# Edits to a minibinder against an Actinomycetes TIM barrel protein

The target was a TIM barrel protein from Actinomycetes, or possibly one domain of it.

Target sequence: MLLDLYHLAANGQDVPRAVREEGATAGHCQIADFPGRGEPGSGTLPLAAWLADLRAAGYDGWVGLEYKPTVPTAESFGALPDLI

Starting binder: SNPPNGIFAFGEGLPKMSPEALKKMRKIAMKLMKKYEKEAKKRKFGLKVIPLENPNYYAVIAFLGGRRLLAIVEKNELKEVEKALKEIIKLQQ

In silico complex, binder last:
């Protein structure tokens, strides 16, 4: 099962609920920020809180970063230490 | 909505791909994630760089003590991406 937090948020869905209910059984998780599907920190989503909740729910899988950088790619990683 | 971008993508590479190329890259990334899942579960820190069939792109895998990231990057971004990810790995140890 894929848990795509960006599209859940972009479609107005209850992301905290999805994390609590699906997190333990998710096979893969992917993120981007909203609006704009940019790197973490380019938008307003509470990605750090959601990933902490996902870990607390028992998720120990991949975190896929699927985004359109607003800066050169290597410069777009600034928020990653706080997420992982 | 089904994103045209890959599930692991960084940056400038993704916006340049056709929908068909992006779909192919997503399949490649999923295979790599499956291939390296056992190594990721060893909870080690490290970086792997994997040349792709398309010579303009590389997969870069960061192992972060159980957490794991995969990026697909253009060849011209590879050195700076490696440097940035190595610094993150050092900070997480």
């Amino acid at each position: 099962m894929l848990l795509d937090l960006y599209h859940l948020a972009a479609n107005g869905q209850d992301v905290p609920r999805a994390v609590r209910e699906e997190g333990a059984t998710a096979g893969h998780c992917q993120i981007a920020d909203f609006p704009g599907r940019g790197e973490p920190g380019s938008g307003t989503l509470p990605l750090a809180a959601w990933l902490a909740d996902l870990r607390a729910a028992g998720y120990d899988g991949w975190v896929g970063l699927e985004y359109k950088p607003t800066v050169p790619t290597a410069e777009s990683f600034g928020a990653l230490p706080d997420l992982i | 909505s089904n994103p045209p971008n890959g599930i692991f993508a960084f940056g400038e590479g993704l916006p340049k791909m056709s929908p068909e190329a992006l779909k192919k890259m997503r399949k490649i990334a999923m295979k790599l994630m499956k291939k390296y899942e056992k190594e990721a579960k060893k909870r080690k820190f490290g970086l792997k760089v994997i040349p792709l069939e398309n010579p303009n792109y590389y997969a870069v895998i960061a192992f972060l003590g159980g957490r794991r990231l995969l990026a697909i990057v253009e060849k011209n971004e590879l050195k700076e991406v490696e440097k940035a990810l190595k610094e993150i790995i050092k900070l997480q140890q």

All structures and effects on binding were computed rather than measured, and may be mistaken.

## I7Q

The first edit replaced binder Ile7, in strand 1, which lay against target Glu66 and hydrogen-bonded to it through the backbone. The change was computed to be neutral. Gln7 only grazed target Gln30, Leu65 and Glu66, suggesting that the original contact mattered little. The starting design remained the template, the best design so far and the basis for the next variant.

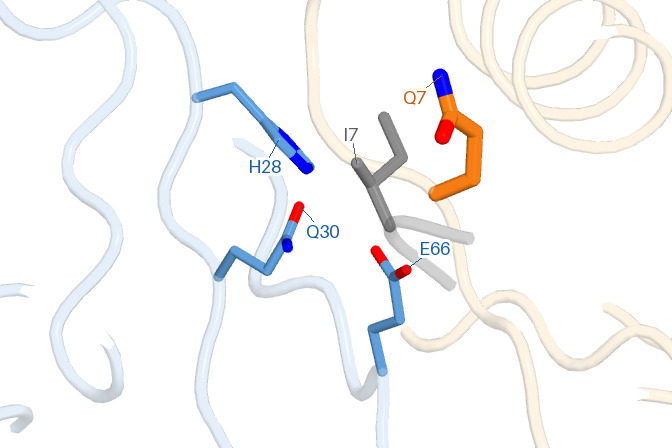
I7Q near target His28, Gln30 and Glu66, with the old side chain gray, the new one orange and target residues blue. Throughout, dashed lines are the polar contacts of just the one model drawn; the description keeps to bonds found in a majority of the models.

## P3M, I7Y and E12K

This variant changed Ile7 along with two binder loop residues: Pro3, which had no stable contact, and Glu12, which brushed target Pro69 and Thr73. By the model, it was about as likely to bind as the template, which was retained. In a shifted pose, Met3 and Tyr7 both met target Leu51 and Ile84, Tyr7 paired its backbone with target Val63, and the Lys12 backbone bonded to target Thr73. Binder Arg26 also approached the like-charged target Arg37, perhaps offsetting these gains.

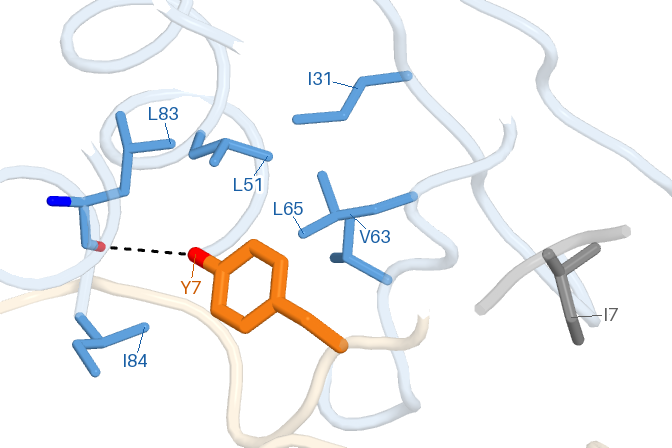
I7Y, with the old binder overlaid on the new pose, near target Leu51, Val63, Leu65 and Ile84.

## E12Q

Binder Glu12, at the fringe of target Pro69 and Thr73, next became its uncharged counterpart. The edit was computed to be favorable and entered the template. The Gln12 backbone hydrogen-bonded to target Thr73, and the binder repositioned, bringing its Ile7 against target Val63 and Leu83 and its Phe8 against target Trp62. Because Lys12 had made the same bond without a net gain, the benefit may have come from this broader reseating.

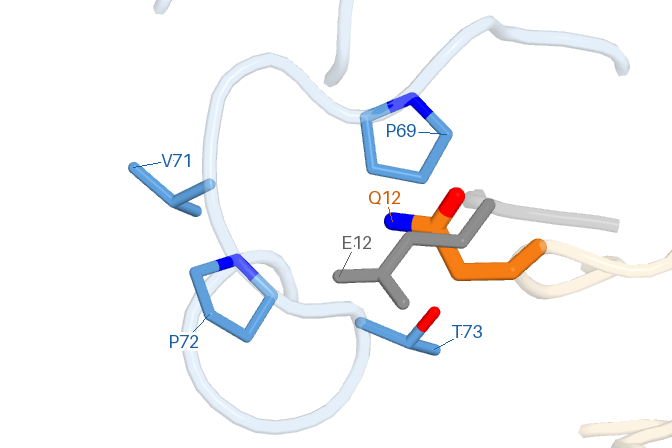
E12Q beside target Pro69, Val71, Pro72 and Thr73.

## L14F

Binder Leu14, a loop residue resting on target Glu66 and Tyr67, was enlarged to phenylalanine. The modelled likelihood of binding hardly moved, and the template stood. The ring kept both contacts and reached target Arg37, an addition apparently worth little by itself.

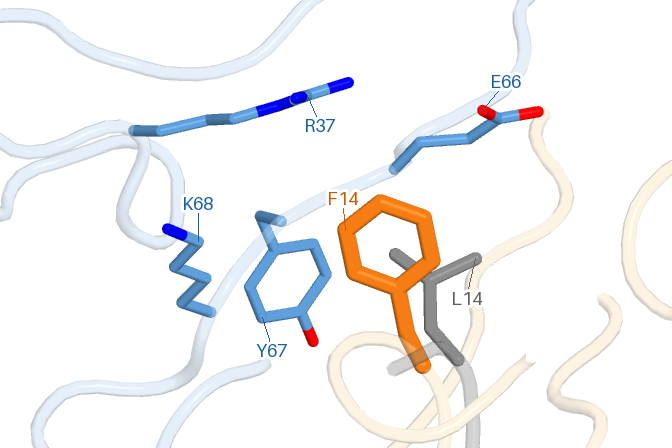
L14F among target Arg37, Glu66, Tyr67 and Lys68.

## G6W, Q12I and A84L

Three binder residues changed together: Gly6 in strand 1, which skimmed target Trp62, Val63 and Ile84; Gln12, bonded to target Thr73; and Ala84 in helix 2, set against target Ala74. The combination was computed to be unfavorable and was dropped. Trp6 found no lasting partner, Ile12 lost the bond, and Leu84 met target Phe77. The pose moved, separating binder Ile7 from target Val63, Leu65 and Leu83. Tryptophan's bulk may have displaced the strand, although no edit was isolated.

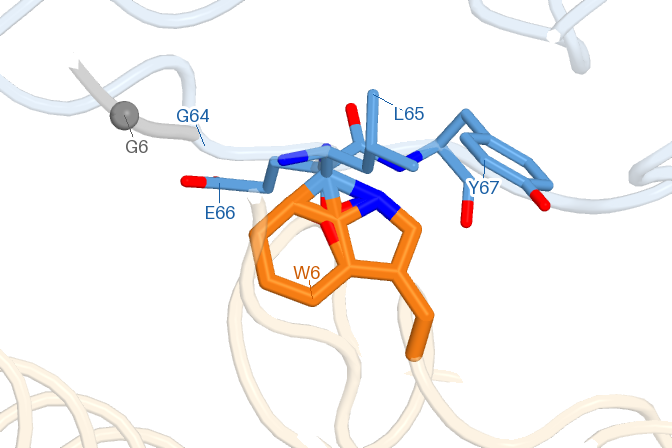
G6W, with the old binder overlaid on the new pose, near target Gly64, Leu65, Glu66 and Tyr67.

## R26S

In helix 1, binder Arg26 formed a salt bridge with target Glu66 and a hydrogen bond with target Gln30. Shortening it to serine made the design less likely to bind, by the model. Ser26 still hydrogen-bonded to Glu66, but the pose changed, and binder Ile7 and Phe8 lost their recently acquired packing. The long, charged side chain probably helped orient the binder, and it was kept.

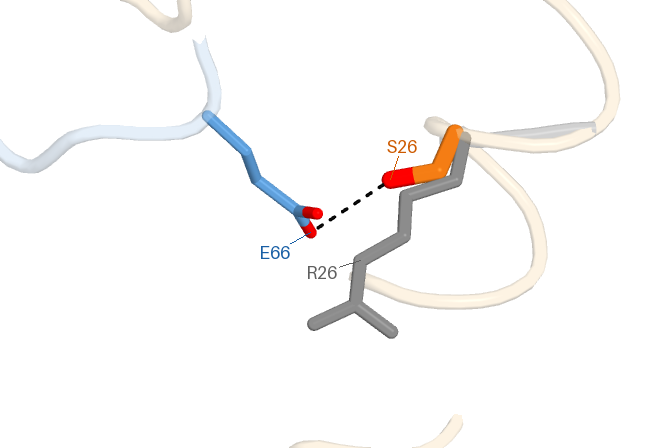
R26S and target Glu66, with the old binder overlaid on the new pose.

## E77S

Serine also replaced binder Glu77, a helix 2 residue that leaned on target Thr73 and hydrogen-bonded to it. This edit was computed to be unfavorable and was discarded. Ser77, presumably too short to reach the threonine, held no contact, and binder Ile88 parted from target Phe77.

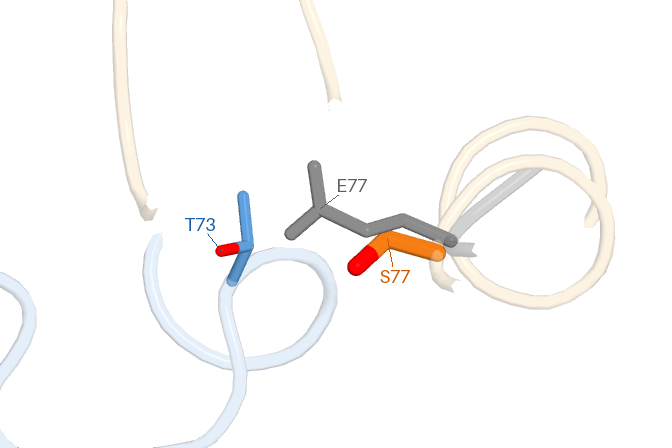
E77S beside target Thr73.

## A9L, L14F and M30F

L14F returned with edits to binder Ala9, which touched target Leu65 from strand 1, and binder Met30, which touched target His28 and Trp62 from helix 1. By the model, this variant was far more likely to bind, and it became the template. Leu9 reached target Phe77, Phe14 spread across target Arg37, Glu66, Tyr67 and Lys68, and Phe30 lay against His28. Binder Gly6 gained a backbone bond to target Val63, while binder Phe10 lost one to Leu65. Larger hydrophobic side chains plausibly filled the interface better. Since L14F alone had been neutral, the gain seemed to require at least one of its companions.

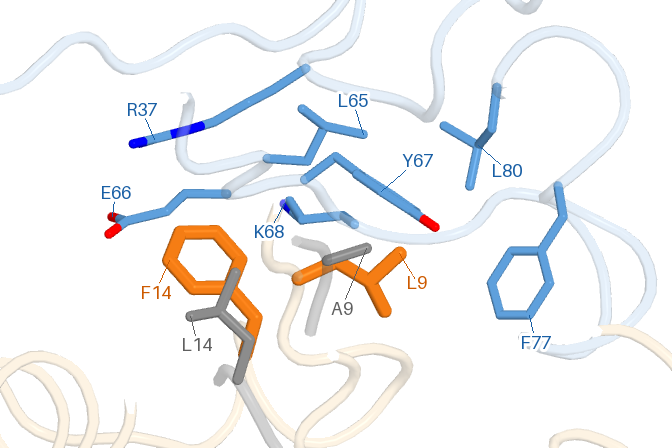
L14F and A9L with target Arg37, Leu65, Glu66, Tyr67, Lys68 and Phe77.

## V73P

Binder Val73, in strand 4, had only a glancing contact with target Thr73. Proline there was computed to be unfavorable, so valine stayed. Pro73 had no persistent contact, but so small a loss hardly explained the result. Proline lacks a backbone amide hydrogen and may have disturbed the binder's own sheet.

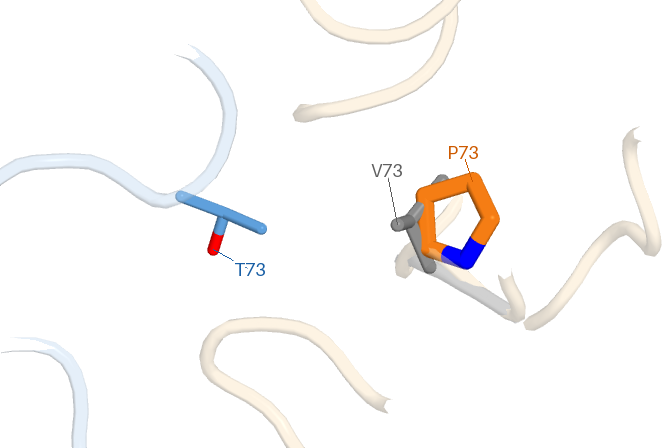
V73P near target Thr73.

## L85F

Binder Leu85, which sat against target Phe77 from helix 2, became phenylalanine. The resulting design was more likely to bind, by the model, and was adopted as the template. Phe85 kept the same partner, while binder Ile88 gained target Leu80 and binder Leu70 gained target Trp62. Pairing two aromatic rings may have seated the helix more snugly on this hydrophobic patch.

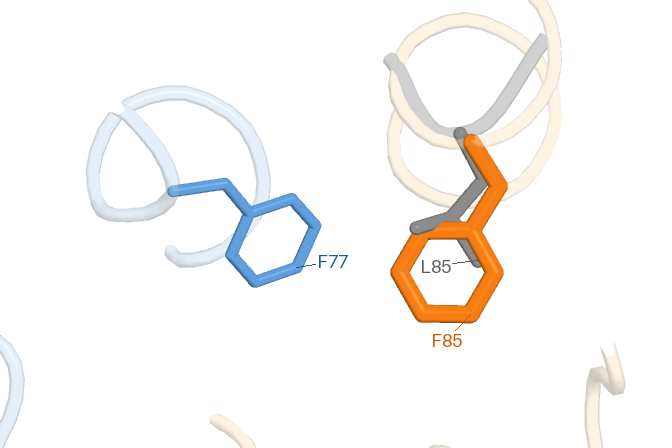
L85F beside target Phe77.

## F14D

Aspartate replaced binder Phe14, whose ring covered target Arg37, Glu66, Tyr67 and Lys68. The edit was computed to be strongly unfavorable and was not kept. Asp14 held none of these contacts, and nearby binder Gln12 lost its hydrogen bonds to target Val71 and Thr73. The site seemed to need nonpolar bulk, which leucine had also supplied, and Glu66 may have repelled the new negative charge.

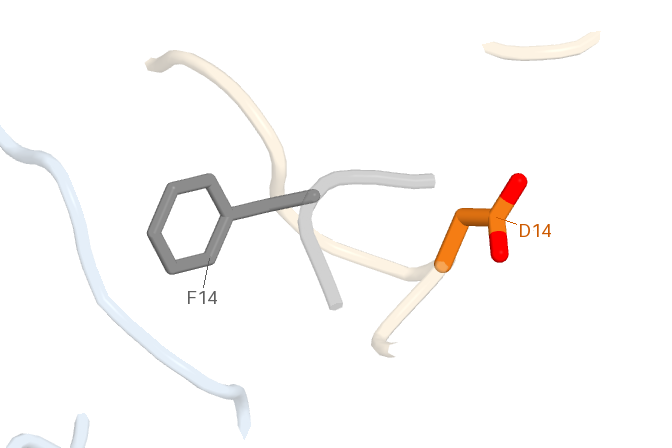
F14D, with the old binder overlaid on the new pose and no target residue near enough to draw.

## L22Q

Binder Leu22, in helix 1, was only marginally in contact with target Glu66. With glutamine there, the design was no more or less likely to bind, by the model, and the template was unchanged. Gln22 had no regular partner, consistent with a peripheral position.

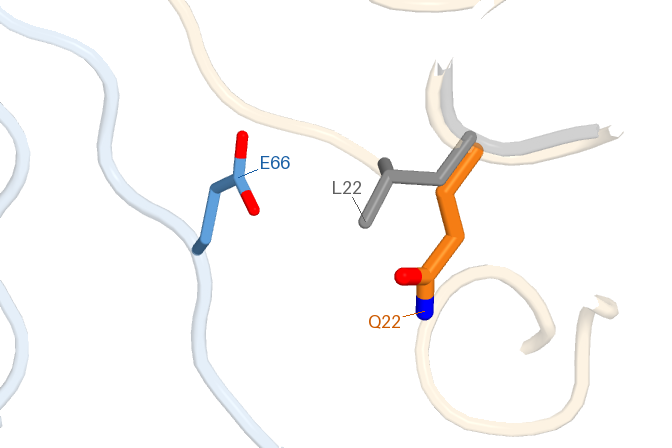
L22Q near target Glu66.

## R67K, R68M and I88A

In strand 4, binder Arg67 lay against target Arg55 and Ile84 and bonded to the latter's backbone, while binder Arg68 rested on target Trp62. Both were changed along with binder Ile88, which contacted target Phe77 and Leu80 from helix 2. The variant was far less likely to bind, by the model, and was set aside. Lys67 and Met68 retained Ile84 and Trp62 respectively, but Ala88 lost both partners, and binder Leu64 and Leu69 came away from Ile84. Truncating Ile88 was a plausible cause, though inseparable from the other edits.

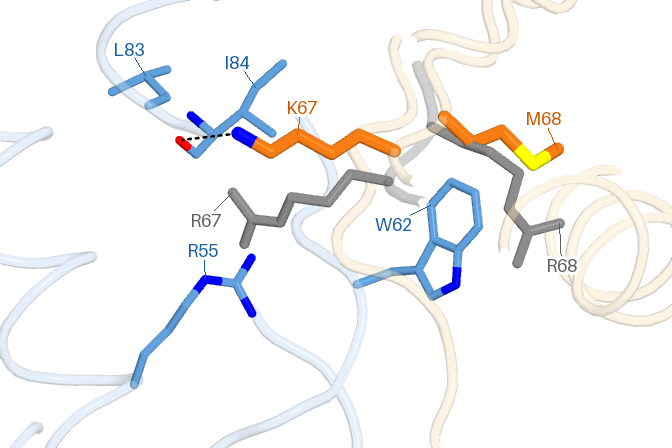
R67K and R68M with target Arg55, Trp62, Leu83 and Ile84.

## G6R, R67W and Q92W

This variant altered binder Gly6, backbone-paired with target Val63; Arg67, bonded to target Ile84; and Gln92, which grazed target Pro81 and Ile84 from helix 2. Together the edits were computed to be highly unfavorable, and none was retained. Both tryptophans touched Ile84, but the hydrogen bond to it disappeared, and Arg6 lost the strand pairing. Added bulk apparently could not replace those bonds, although each edit's share was unresolved.

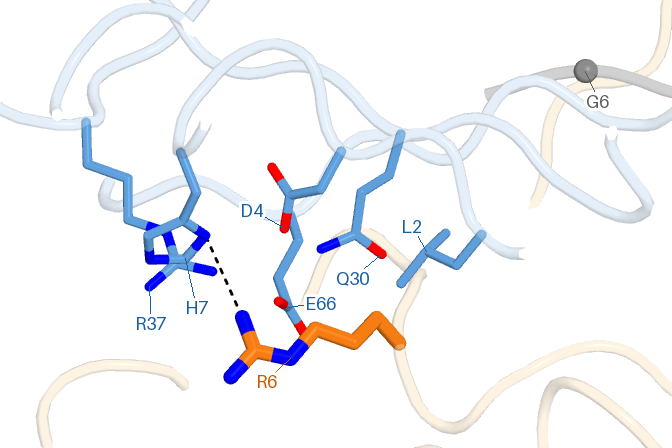
G6R, with the old binder overlaid on the new pose, near target Asp4, His7, Gln30, Arg37 and Glu66.

## L9H, L22N and Q92L

Binder Leu9, lodged against target Phe77, was edited along with the lightly engaged Leu22 and Gln92. Binding became much less likely, by the model, and the template stood. His9 touched target Tyr67 and Phe77, while Asn22 and Leu92 stayed peripheral. Binder Ile7, Phe14 and Ile88 lost target Ile84, Lys68 and Phe77, respectively. A polar ring in a hydrophobic site was the likeliest explanation, but was not tested alone.

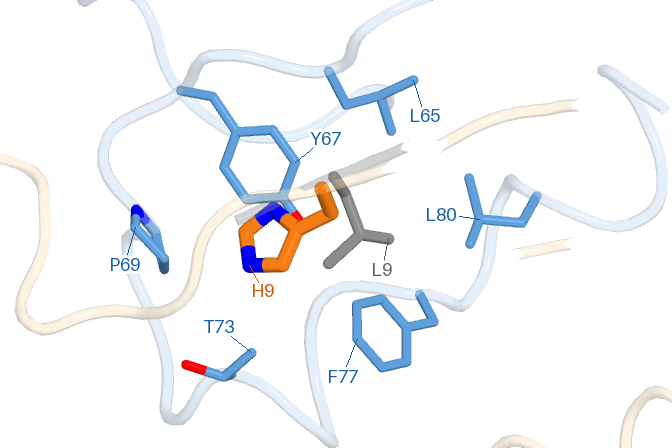
L9H among target Leu65, Tyr67, Phe77 and Leu80.

## P4V

Binder Pro4, a loop residue with no consistent target contact, became valine. The edit was computed to be neutral and was not carried forward. Val4 reached target Arg55, Tyr59 and Val63, so extra contact near this end of the binder seemed to add little.

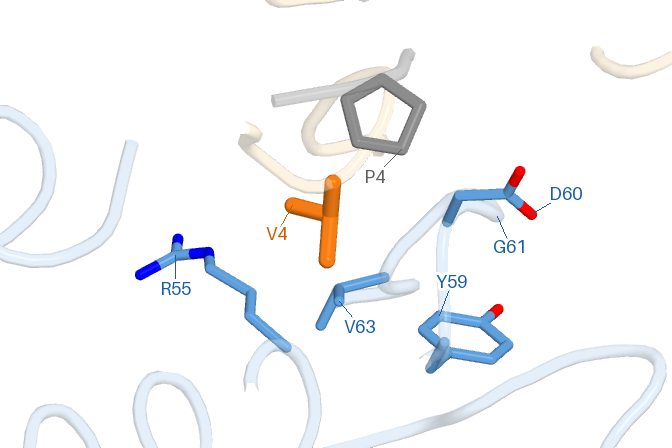
P4V, with the old binder overlaid on the new pose, near target Arg55, Tyr59 and Val63.

## G6A

A methyl group was added to binder Gly6, whose backbone bonded to that of target Val63. This was computed to be unfavorable, and glycine was kept. Ala6 preserved the bond and touched target Trp62, while binder Leu70 lost its contact with that ring. Even a small side chain may have crowded the site or restricted the backbone.

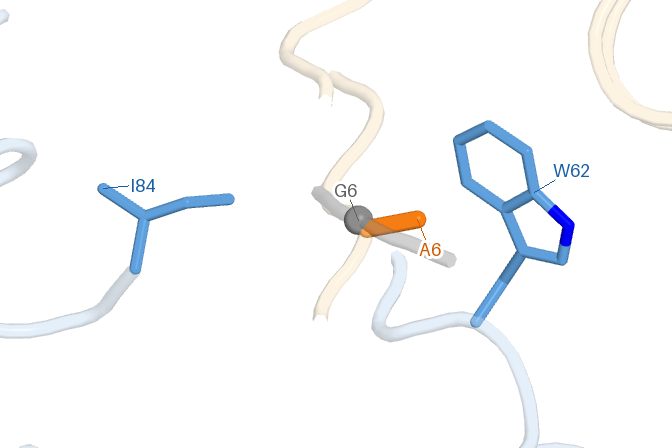
G6A with target Trp62 and Ile84.

## The design carrying A9L, E12Q, L14F, M30F and L85F

The best design was the template established by L85F. By the model, it was far more likely to bind than the starting design, and its interface was predicted with confidence.

Final binder: SNPPNGIFLFGQGFPKMSPEALKKMRKIAFKLMKKYEKEAKKRKFGLKVIPLENPNYYAVIAFLGGRRLLAIVEKNELKEVEKAFKEIIKLQQ

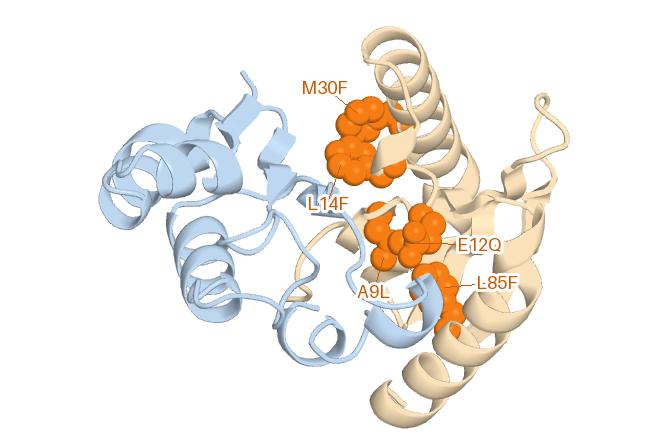
The final complex, with the target pale blue, the binder pale orange and side chains that differ from the start as orange spheres.

Against this target, the predictions favored a binder strand paired with the backbone of target Val63 and Leu65, with glycine at position 6 and Phe8 beside target Trp62. They also favored hydrophobic cover for target Phe77 from binder Leu9, Phe85 and Ile88, of which only Phe85 was supported by an isolated edit. Binder position 14 called for a large nonpolar side chain over target Glu66 and Tyr67, and binder Phe30 against target His28 belonged to the most favorable combination.

Among polar positions, the model preferred neutral Gln12 and the long, acidic Glu77 near target Thr73, and positively charged Arg26 opposite target Glu66. It disfavored shortening Arg26 or Glu77 to serine, aspartate at 14, proline at 73 and even alanine at 6. On the weaker evidence of combined edits, it also argued against a polar residue at 9, a small one at 88, and changes that pulled binder Leu64 and Leu69 away from target Ile84.